Substitutions in an antibody Fv against RNA polymerase subunit omega

The target is DNA-directed RNA polymerase subunit omega, a small component of bacterial RNA polymerase. The site is mostly helical and mixes basic and hydrophobic side chains. All structures and binding outcomes here are predicted in silico, not measured.

Target: MARITVEDCLNQIPNRFKLTLAATYRARELVQGHAPRLDSKDKPTVTALREIASGLTGLEMLRKVPT

Starting design: VH: EVQLVESGGGLVQPGGSLRLSCAASGFTSDIYSTNWVRQAPGKGLEWVGEIMLLGGLSTTHYAESVKGRFTISRDDSKNSLYLQMNSLKTEDTAVYYCARAEPEELPDGGFIPLFDPWGQGTTVTVSS VL: DIVMTQTPLSLSVTPGQPASISCKSSQSLVDIDGDTYLNWVLQKPGQSPQRLIYEASNRYSGVPDRFSGSGSGTDFTLKISRVEAEDVGVYYCMQTLGLLTFGQGTKLEIK

Backbone model:
């Protein structure tokens, strides 16, 4: 299993603050049972970061902010 | 009221250690940006490091001048931020601030970090 | 790292006269969504930093109208329309797009 770095995620979302928000919102979706966007045996937190680093999850998460 | 209170500063010899704390109260968001910033006497503001929680996964980054000597940690249950400083040098003499920002939603649906307030800081003096 | 450069580093102003402080960044502070990650803070003598401006041009609550921010991309300006004695201190620009970095500071004095 390859390690995920903040830099891998920043290549996709080059904004540290928005990365924090997107990763957290996506991790919360995965905890709630939403389907991962890649094959993953990892915990929701790591799965979210892997999705972001792969370009499968991005800034659209900020537009889905729970109300 | 919203507050940040830094503590744990003091006088220490070169090679010594200190642990700084930053207690936050009154903040409403459970997602926020956290950093340590310092100011040497008569100098400008200098970033020290950050702890970044990416979906709960903790990652840290440090200024080159403190890397390997300083460690940032965060305890969300106590709403607190910590800075463990080891192998202190005279050039680490400074006032240390914690810098915390919550997201501010903009009219276009974007988010920016809003740094408010700043604490009073805690003074670290490293002197032989 | 994003380098922030302020000019001038020192400014002496007659009360009631305007002041202008420039801040330049080594890369754009506007992200791909168009949000601007430039802030201004003031440190009055003997005090901790206090907030002034966020997103280049928005005043924090309690900041007087005489303070205004402008600019985009890499070039930003803080203006004080009529300097008052309470405005004395050091002004920093601060960017929040990457790892937090600050300009060198501009010391404002009354002459």
């Amino acid at each position: 299993m390859a390690r995920i770095t903040v830099e891998d995620c920043l290549n996709q979302i080059p904004n540290r603050f928005k990365l924090t928000l997107a990763a957290t919102y996506r991790a919360r979706e995965l905890v709630q049972g939403h389907a991962p966007r890649l094959d993953s045996k990892d915990k929701p937190t790591v799965t979210a970061l892997r999705e972001i680093a792969s370009g499968l999850t991005g800034l659209e998460m900020l537009r889905k902010v729970p109300t | 009221e919203v507050q940040l209170v830094e503590s744990g500063g003091g006088l220490v010899q070169p090679g010594g250690s200190l642990r700084l704390s930053c207690a936050a109260s009154g903040f409403t968001s459970d997602i926020y940006s956290t950093n340590w910033v310092r100011q040497a006497p008569g100098k400008g503001l200098e970033w020290v490091g950050e702890i970044m929680l990416l979906g709960g996964l903790s990652t840290t980054h440090y200024a080159e001048s403190v890397k390997g000597r300083f460690t940032i940690s965060r305890d969300d249950s106590k709403n607190s931020l910590y800075l463990q400083m080891n192998s202190l040098k005279t050039e680490d003499t400074a006032v240390y601030y914690c810098a915390r920002a919550e997201p501010e939603e903009l009219p276009d649906g974007g988010f920016i970090p809003l740094f408010d307030p700043w604490g009073q800081g805690t003074t670290v003096t490293v002197s032989s | 790292d994003i380098v922030m450069t302020q000019t001038p580093l020192s400014l002496s102003v007659t009360p009631g006269q305007p002041a202008s402080i420039s801040c330049k960044s080594s890369q754009s502070l506007v992200d791909i969504d168009g949000d601007t990650y430039l802030n201004w803070v003031l440190q009055k003598p003997g005090q901790s930093p206090q907030r002034l401006i966020y997103e280049a041009s928005n005043r924090y609550s309690g900041v007087p109208d005489r303070f205004s921010g402008s600019g985009s991309g890499t070039d930003f300006t803080l203006k004080i329309s009529r300097v008052e004695a309470e405005d004395v201190g050091v002004y920093y620009c601060m960017q929040t797009l990457g790892l937090l970095t600050f300009g060198q500071g501009t010391k404002l004095e009354i002459k």

Numbering is sequential along each chain; binder residues are marked heavy or light, and the others belong to the target. The site includes loop residue Asn15, basic Arg16, Lys18 and Arg28, and a helical surface bearing Phe17, Thr20, Leu21 and Thr24. Each candidate is made from and compared with the current lead, initially the starting design.

The first candidate changes heavy Glu50 to Asp and light Tyr37 to His. The glutamate forms a salt bridge with Arg16, and the tyrosine hydrogen-bonds to Asn15. If the binder takes on both, engagement will likely be impaired. No reliable pose emerges, but the shorter side chains may fail to reach their partners.

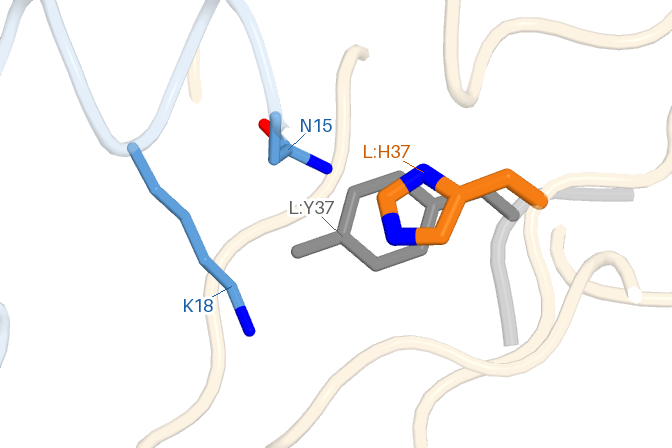
Light Tyr37 to His near Asn15 and Lys18, with the old side chain gray, the new one orange and target residues blue. Here and below, any dashes link polar atoms that lie close in one sampled model; the text goes by what most predictions agree on, which may be fewer bonds.

Next come light Asp33 to Ile and light Gly98 to Lys, where the aspartate pairs with Lys18 and the glycine grazes Arg16. Together they lower predicted affinity. The binding geometry is uncertain, though added positive charge plausibly suits this basic patch poorly.

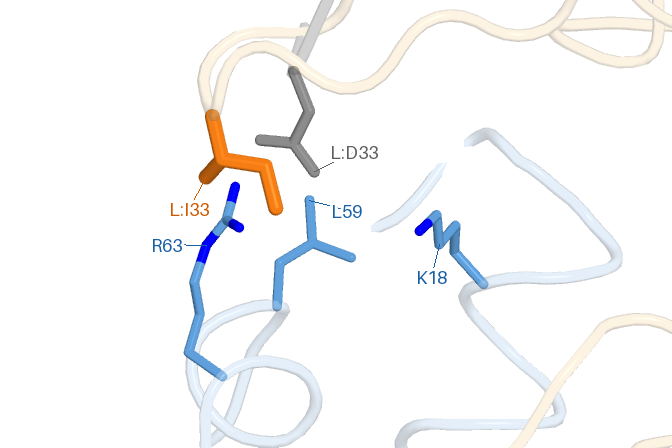
Light Asp33 to Ile near Lys18, Leu59 and Arg63.

Light Asp33 to Ile recurs with light Asp31 to Trp and heavy Ser33 to Phe. Both aspartates pair with Lys18, and the serine rests on Phe17. Per the model, recognition is probably left intact, and the current lead stays. In a shifted pose, the tryptophan spreads over Ile13, Pro14, Asn15, Lys18 and Leu59, the isoleucine meets Leu59 and Arg63, and the phenylalanine touches Arg16 and Phe17. Packing may compensate for the lost salt bridges.

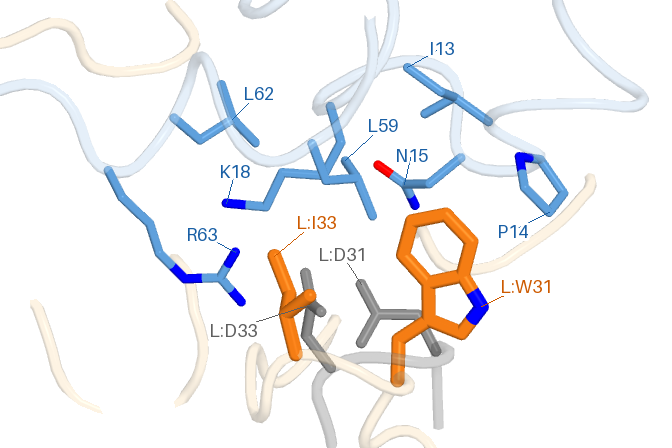
Light Asp31 to Trp and light Asp33 to Ile near Asn15, Lys18, Leu59 and Arg63.

Heavy Met52 to Leu and heavy Gly55 to Thr alter a contact with Arg16 and a backbone hydrogen bond to Thr24, respectively. Following these substitutions, the modelled complex is about equally stable, and neither is kept. The binder shifts, with the leucine against Val6, Leu10 and Arg16 and the threonine just brushing Thr45 and Leu49. Extra nonpolar contact may offset the lost bond.

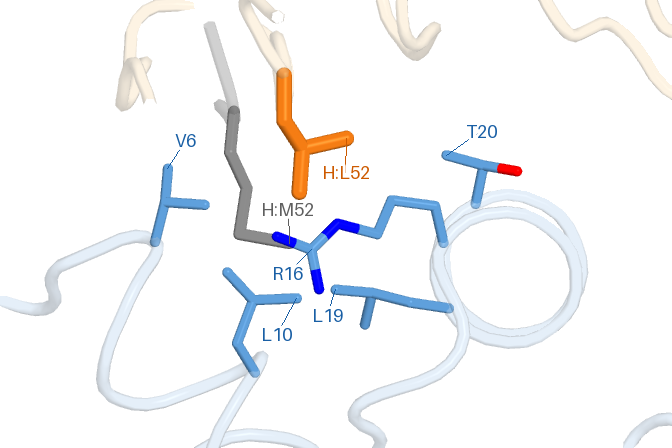
Heavy Met52 to Leu near Val6, Leu10 and Arg16, with the old binder overlaid on the new pose.

Another candidate combines heavy Leu54 to Val, heavy Ala101 to Phe and light Leu97 to Glu. Heavy Leu54 lies against Leu19, Thr20 and Leu49, the alanine skims Phe17, and light Leu97 touches Asn15 and shares a backbone hydrogen bond with Arg16. Should these be made, recognition is expected to deteriorate. With no dependable pose, lost hydrophobic reach and crowding near Phe17 are only possible causes.

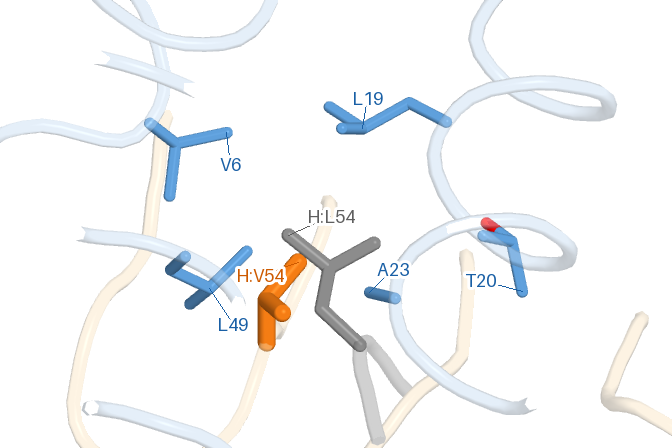
Heavy Leu54 to Val near Leu19, Thr20 and Leu49.

Light Asp31 to Ser and light Tyr37 to Val replace hydrogen-bond partners of Asn15, the aspartate also pairing with Lys18. This variant's predicted grip is looser than before. The pose moves, the serine makes no consistent contact, and the valine hardly reaches Asn15, suggesting that polar bonds are lost without enough packing in return.

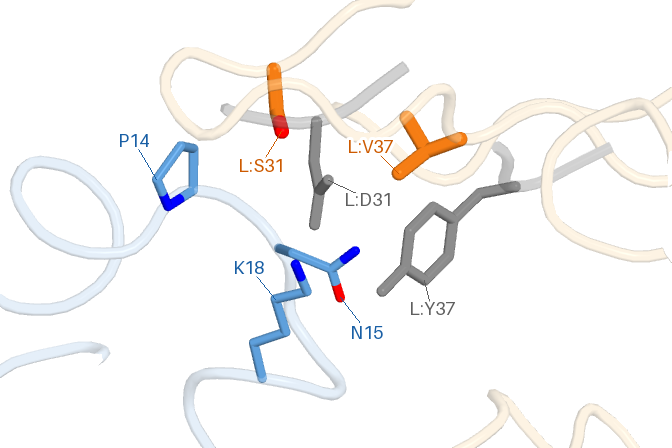
Light Tyr37 to Val and light Asp31 to Ser near Pro14, Asn15 and Lys18.

Heavy Gly55 to Thr is then paired with light Tyr37 to Val, at positions that hydrogen-bond to Thr24 and Asn15. If the binder adopts both, engagement will likely suffer. The binder cannot be placed reliably, but the valine side chain's inability to hydrogen-bond may contribute.

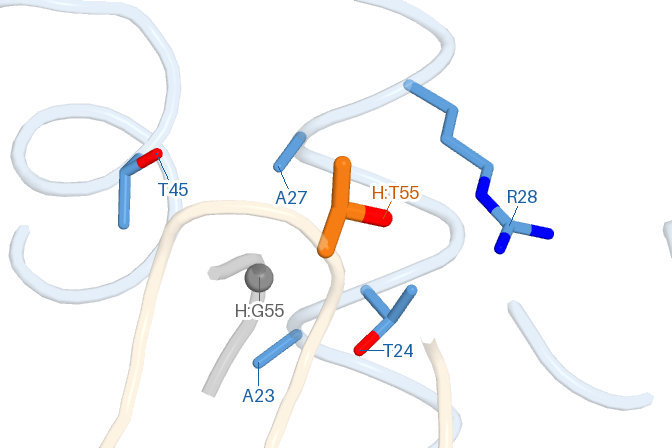
Heavy Gly55 to Thr near Thr24, Arg28 and Thr45, overlaid on the earlier pose.

Heavy Glu50 to Asn and light Gly98 to Glu both lie by Arg16, which the original glutamate pairs with and the glycine lightly touches. The combination lowers computed affinity and leaves the pose unresolved. An acid elsewhere near Arg16 may be no replacement for a well-positioned salt bridge.

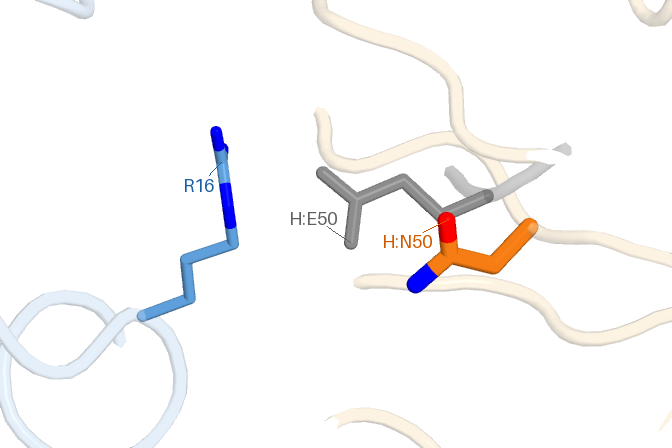
Heavy Glu50 to Asn beside Arg16.

Heavy Pro103 to Arg and light Asp33 to Ser replace a ring lying against Phe17 and Leu21 and an acid paired with Lys18. Per the model, they probably impair recognition. New contacts cannot be assigned, but a charge on the hydrophobic patch and less attraction to Lys18 could each be costly.

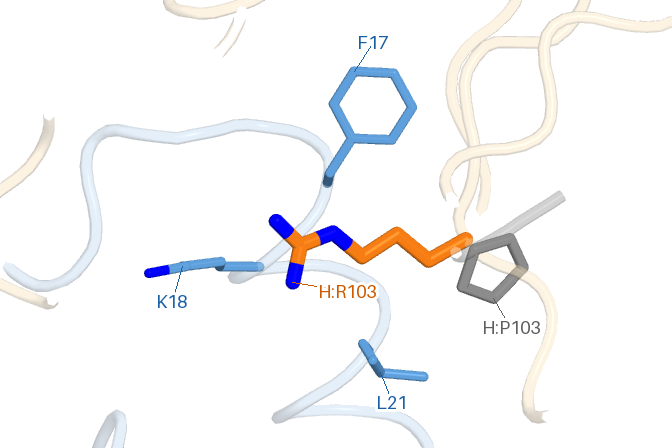
Heavy Pro103 to Arg near Phe17, Lys18 and Leu21.

Heavy Leu54 to His and light Leu97 to Tyr revisit the leucines beside Leu19, Thr20 and Leu49 and beside Asn15 and Arg16. Following both, the predicted complex is less stable. The histidine hydrogen-bonds to Thr20 but leaves the target's leucines, while the tyrosine only brushes Pro14 and Arg16, without the backbone bond. The new polar contact apparently does not repay these losses.

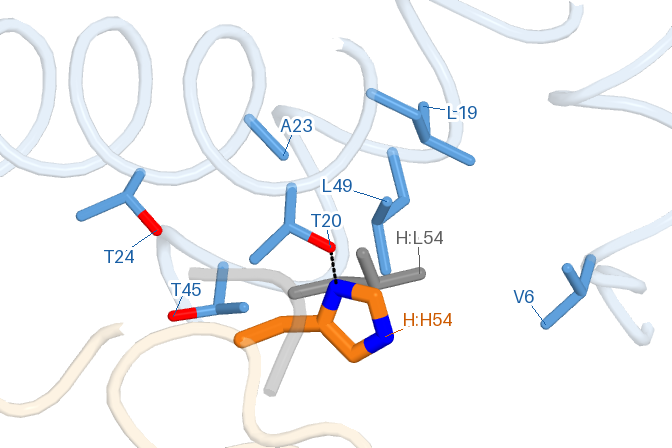
Heavy Leu54 to His near Leu19, Thr20 and Leu49.

The next candidate carries heavy Phe111 to Tyr and light Asp31 to Lys. The phenylalanine contacts Leu21 and Leu62, and the aspartate bonds to Asn15 and Lys18. Should both be made, recognition is predicted to decline. No trustworthy pose is available; repulsion from Lys18 is plausible, although the added hydroxyl may also matter.

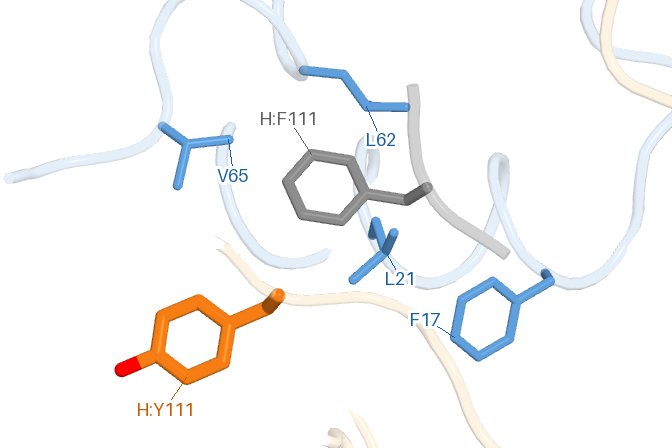
Heavy Phe111 to Tyr near Phe17, Leu21 and Leu62, overlaid on the earlier pose.

Heavy Ile31 to Met, heavy Met52 to Tyr and heavy Pro113 to Asp come together. The isoleucine contacts Leu21, Thr24, Tyr25 and Arg28, the original methionine Arg16, and the proline Phe17. The variant's modelled grip is about as tight as before, so the current lead stands. After a shift, the new methionine meets Ala23 and Thr45, the aspartate stays on Phe17, and the tyrosine hydrogen-bonds to Thr20 and the Arg16 backbone. These bonds may balance the loss of the salt bridge between heavy Asp30 and Arg28.

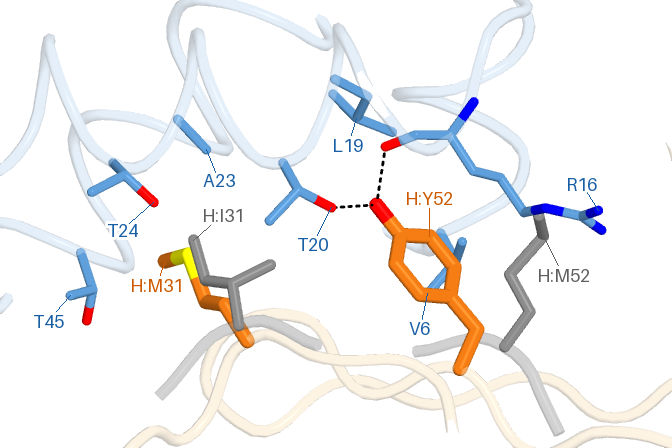
Heavy Ile31 to Met and heavy Met52 to Tyr near Arg16, Thr20, Ala23 and Thr45, with the old binder overlaid on the new pose.

Heavy Ala101 to Pro, light Tyr37 to Ser and light Gly98 to Lys follow. The tyrosine bonds to Asn15, while the alanine and glycine graze Phe17 and Arg16. If the binder takes these on, engagement will likely be preserved; they are not carried forward. The pose shifts, the proline settles on Phe17, and the lysine remains marginal. Serine keeps the Asn15 hydrogen bond, suggesting that this bond matters more than the aromatic ring.

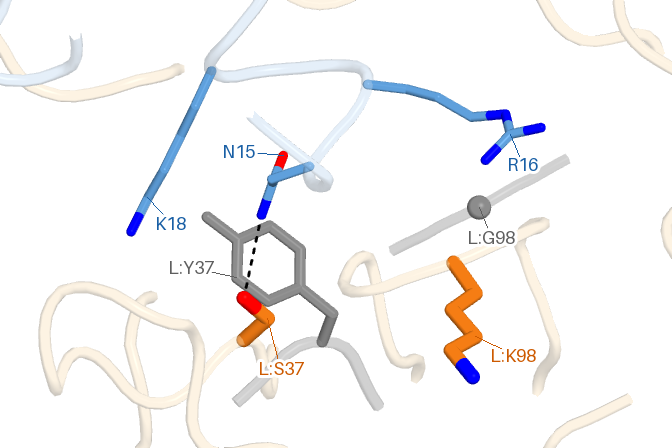
Light Tyr37 to Ser and light Gly98 to Lys near Asn15, Arg16 and Lys18.

Another candidate joins heavy Ile112 to Val, heavy Pro113 to Met and light Asp31 to Tyr. The isoleucine skims Phe17, the proline rests on it, and the aspartate bonds to Asn15 and Lys18. The set raises predicted affinity and gives a new current lead. The methionine spans Phe17, Thr20 and Leu21, the valine brushes Leu21, and the tyrosine lies against Asn15 and Lys18. As the binder shifts, heavy Asp30 trades Arg28 for Lys43 and Thr45. Broader coverage of the helix by flexible, nonpolar methionine may help, though its effect is not isolated.

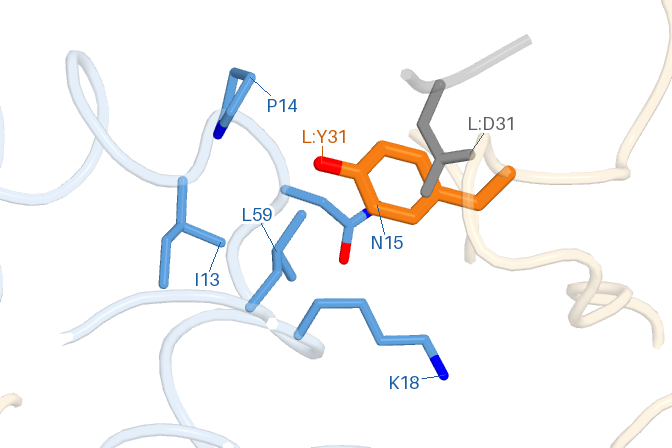
Light Asp31 to Tyr near Asn15, Lys18 and Leu59.

Heavy Asp30 to Gly, heavy Pro103 to Tyr and light Asp35 to Ser are made on this background. Heavy Asp30 bonds to Lys43 and Thr45, the proline now contacts Thr20 and Thr24, and light Asp35 pairs with Lys18. Per the model, recognition is probably severely impaired, and the candidate is dropped. No pose is reliable, but removing salt bridges while forcing a large ring against the helix could explain the decline.

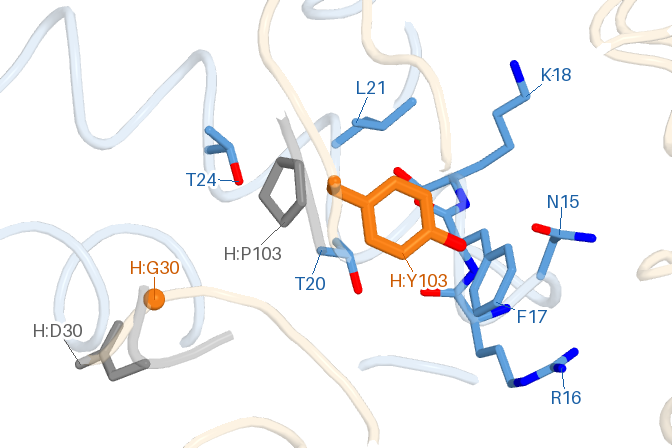
Heavy Pro103 to Tyr and heavy Asp30 to Gly with Phe17, Thr20, Leu21 and Thr24, overlaid on the earlier pose.

Heavy Ile31 to Val accompanies light Tyr31 to Asp, a reversion. The isoleucine now touches Thr20 and Thr45, and the tyrosine Asn15 and Lys18. Following both, the computed complex is more stable, and this candidate becomes the current lead. Valine retains Thr20, and aspartate regains the Lys18 salt bridge. Elsewhere, heavy Thr59 hydrogen-bonds to Glu7 and light Asp33 pairs with Arg63. Better charge matching may be responsible, and the tyrosine appears unnecessary for keeping the earlier gain.

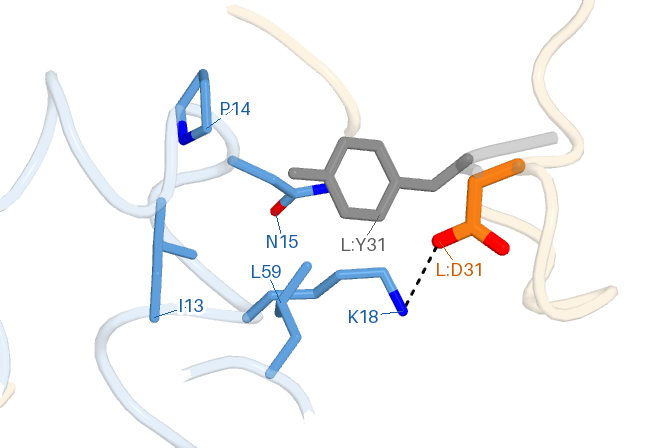
Light Tyr31 to Asp near Asn15, Lys18 and Leu59.

Heavy Leu53 to Val and light Gly98 to Met replace a leucine without consistent target contact and a glycine whose backbone now hydrogen-bonds to Arg16. Should both be made, recognition is predicted to improve, and they are kept. The valine still makes no lasting contact and the methionine retains the backbone bond, so the contacts do not explain the gain.

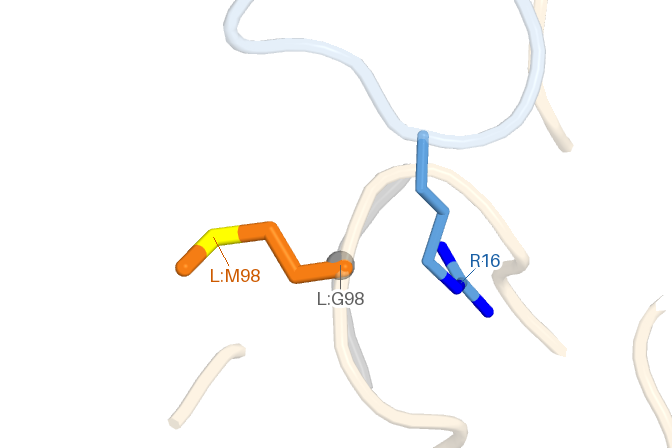
Light Gly98 to Met beside Arg16.

This candidate is the best overall, with a confidently modelled interface and predicted binding far better than at the start. It carries heavy Ile31 to Val, heavy Leu53 to Val, heavy Ile112 to Val, heavy Pro113 to Met and light Gly98 to Met.

Final design: VH: EVQLVESGGGLVQPGGSLRLSCAASGFTSDVYSTNWVRQAPGKGLEWVGEIMVLGGLSTTHYAESVKGRFTISRDDSKNSLYLQMNSLKTEDTAVYYCARAEPEELPDGGFVMLFDPWGQGTTVTVSS VL: DIVMTQTPLSLSVTPGQPASISCKSSQSLVDIDGDTYLNWVLQKPGQSPQRLIYEASNRYSGVPDRFSGSGSGTDFTLKISRVEAEDVGVYYCMQTLMLLTFGQGTKLEIK

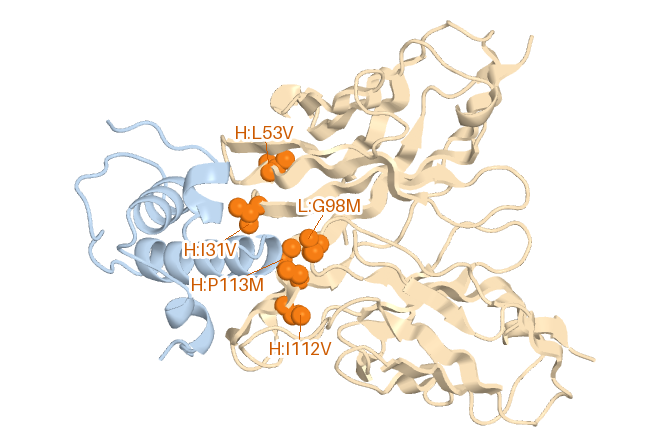
The final complex, with the target pale blue, the binder pale orange and side chains that differ from the start as orange spheres.

The predictions favor acids facing the target's basic residues: heavy Glu50 at Arg16, light Asp31, Asp33 and Asp35 around Lys18, and heavy Glu105 at Arg28. They also favor a hydrogen-bonding side chain at light 37 for Asn15, and backbone bonds from light 96 to 98 to Arg16. Nonpolar side chains carry much of the rest, with heavy Met113 and Pro103 covering the surface formed by Phe17, Thr20, Leu21 and Thr24, heavy Phe111 against Tyr25 and Arg28, and heavy Leu54 against Val6, Leu19 and Leu49.

Because substitutions come in groups, single-position lessons remain inferences. The predictions argue against shortening or neutralizing heavy Glu50, smaller or polar residues at heavy 54, large ones at heavy 103, replacing light Leu97, and removing acids near Lys18 without compensating packing.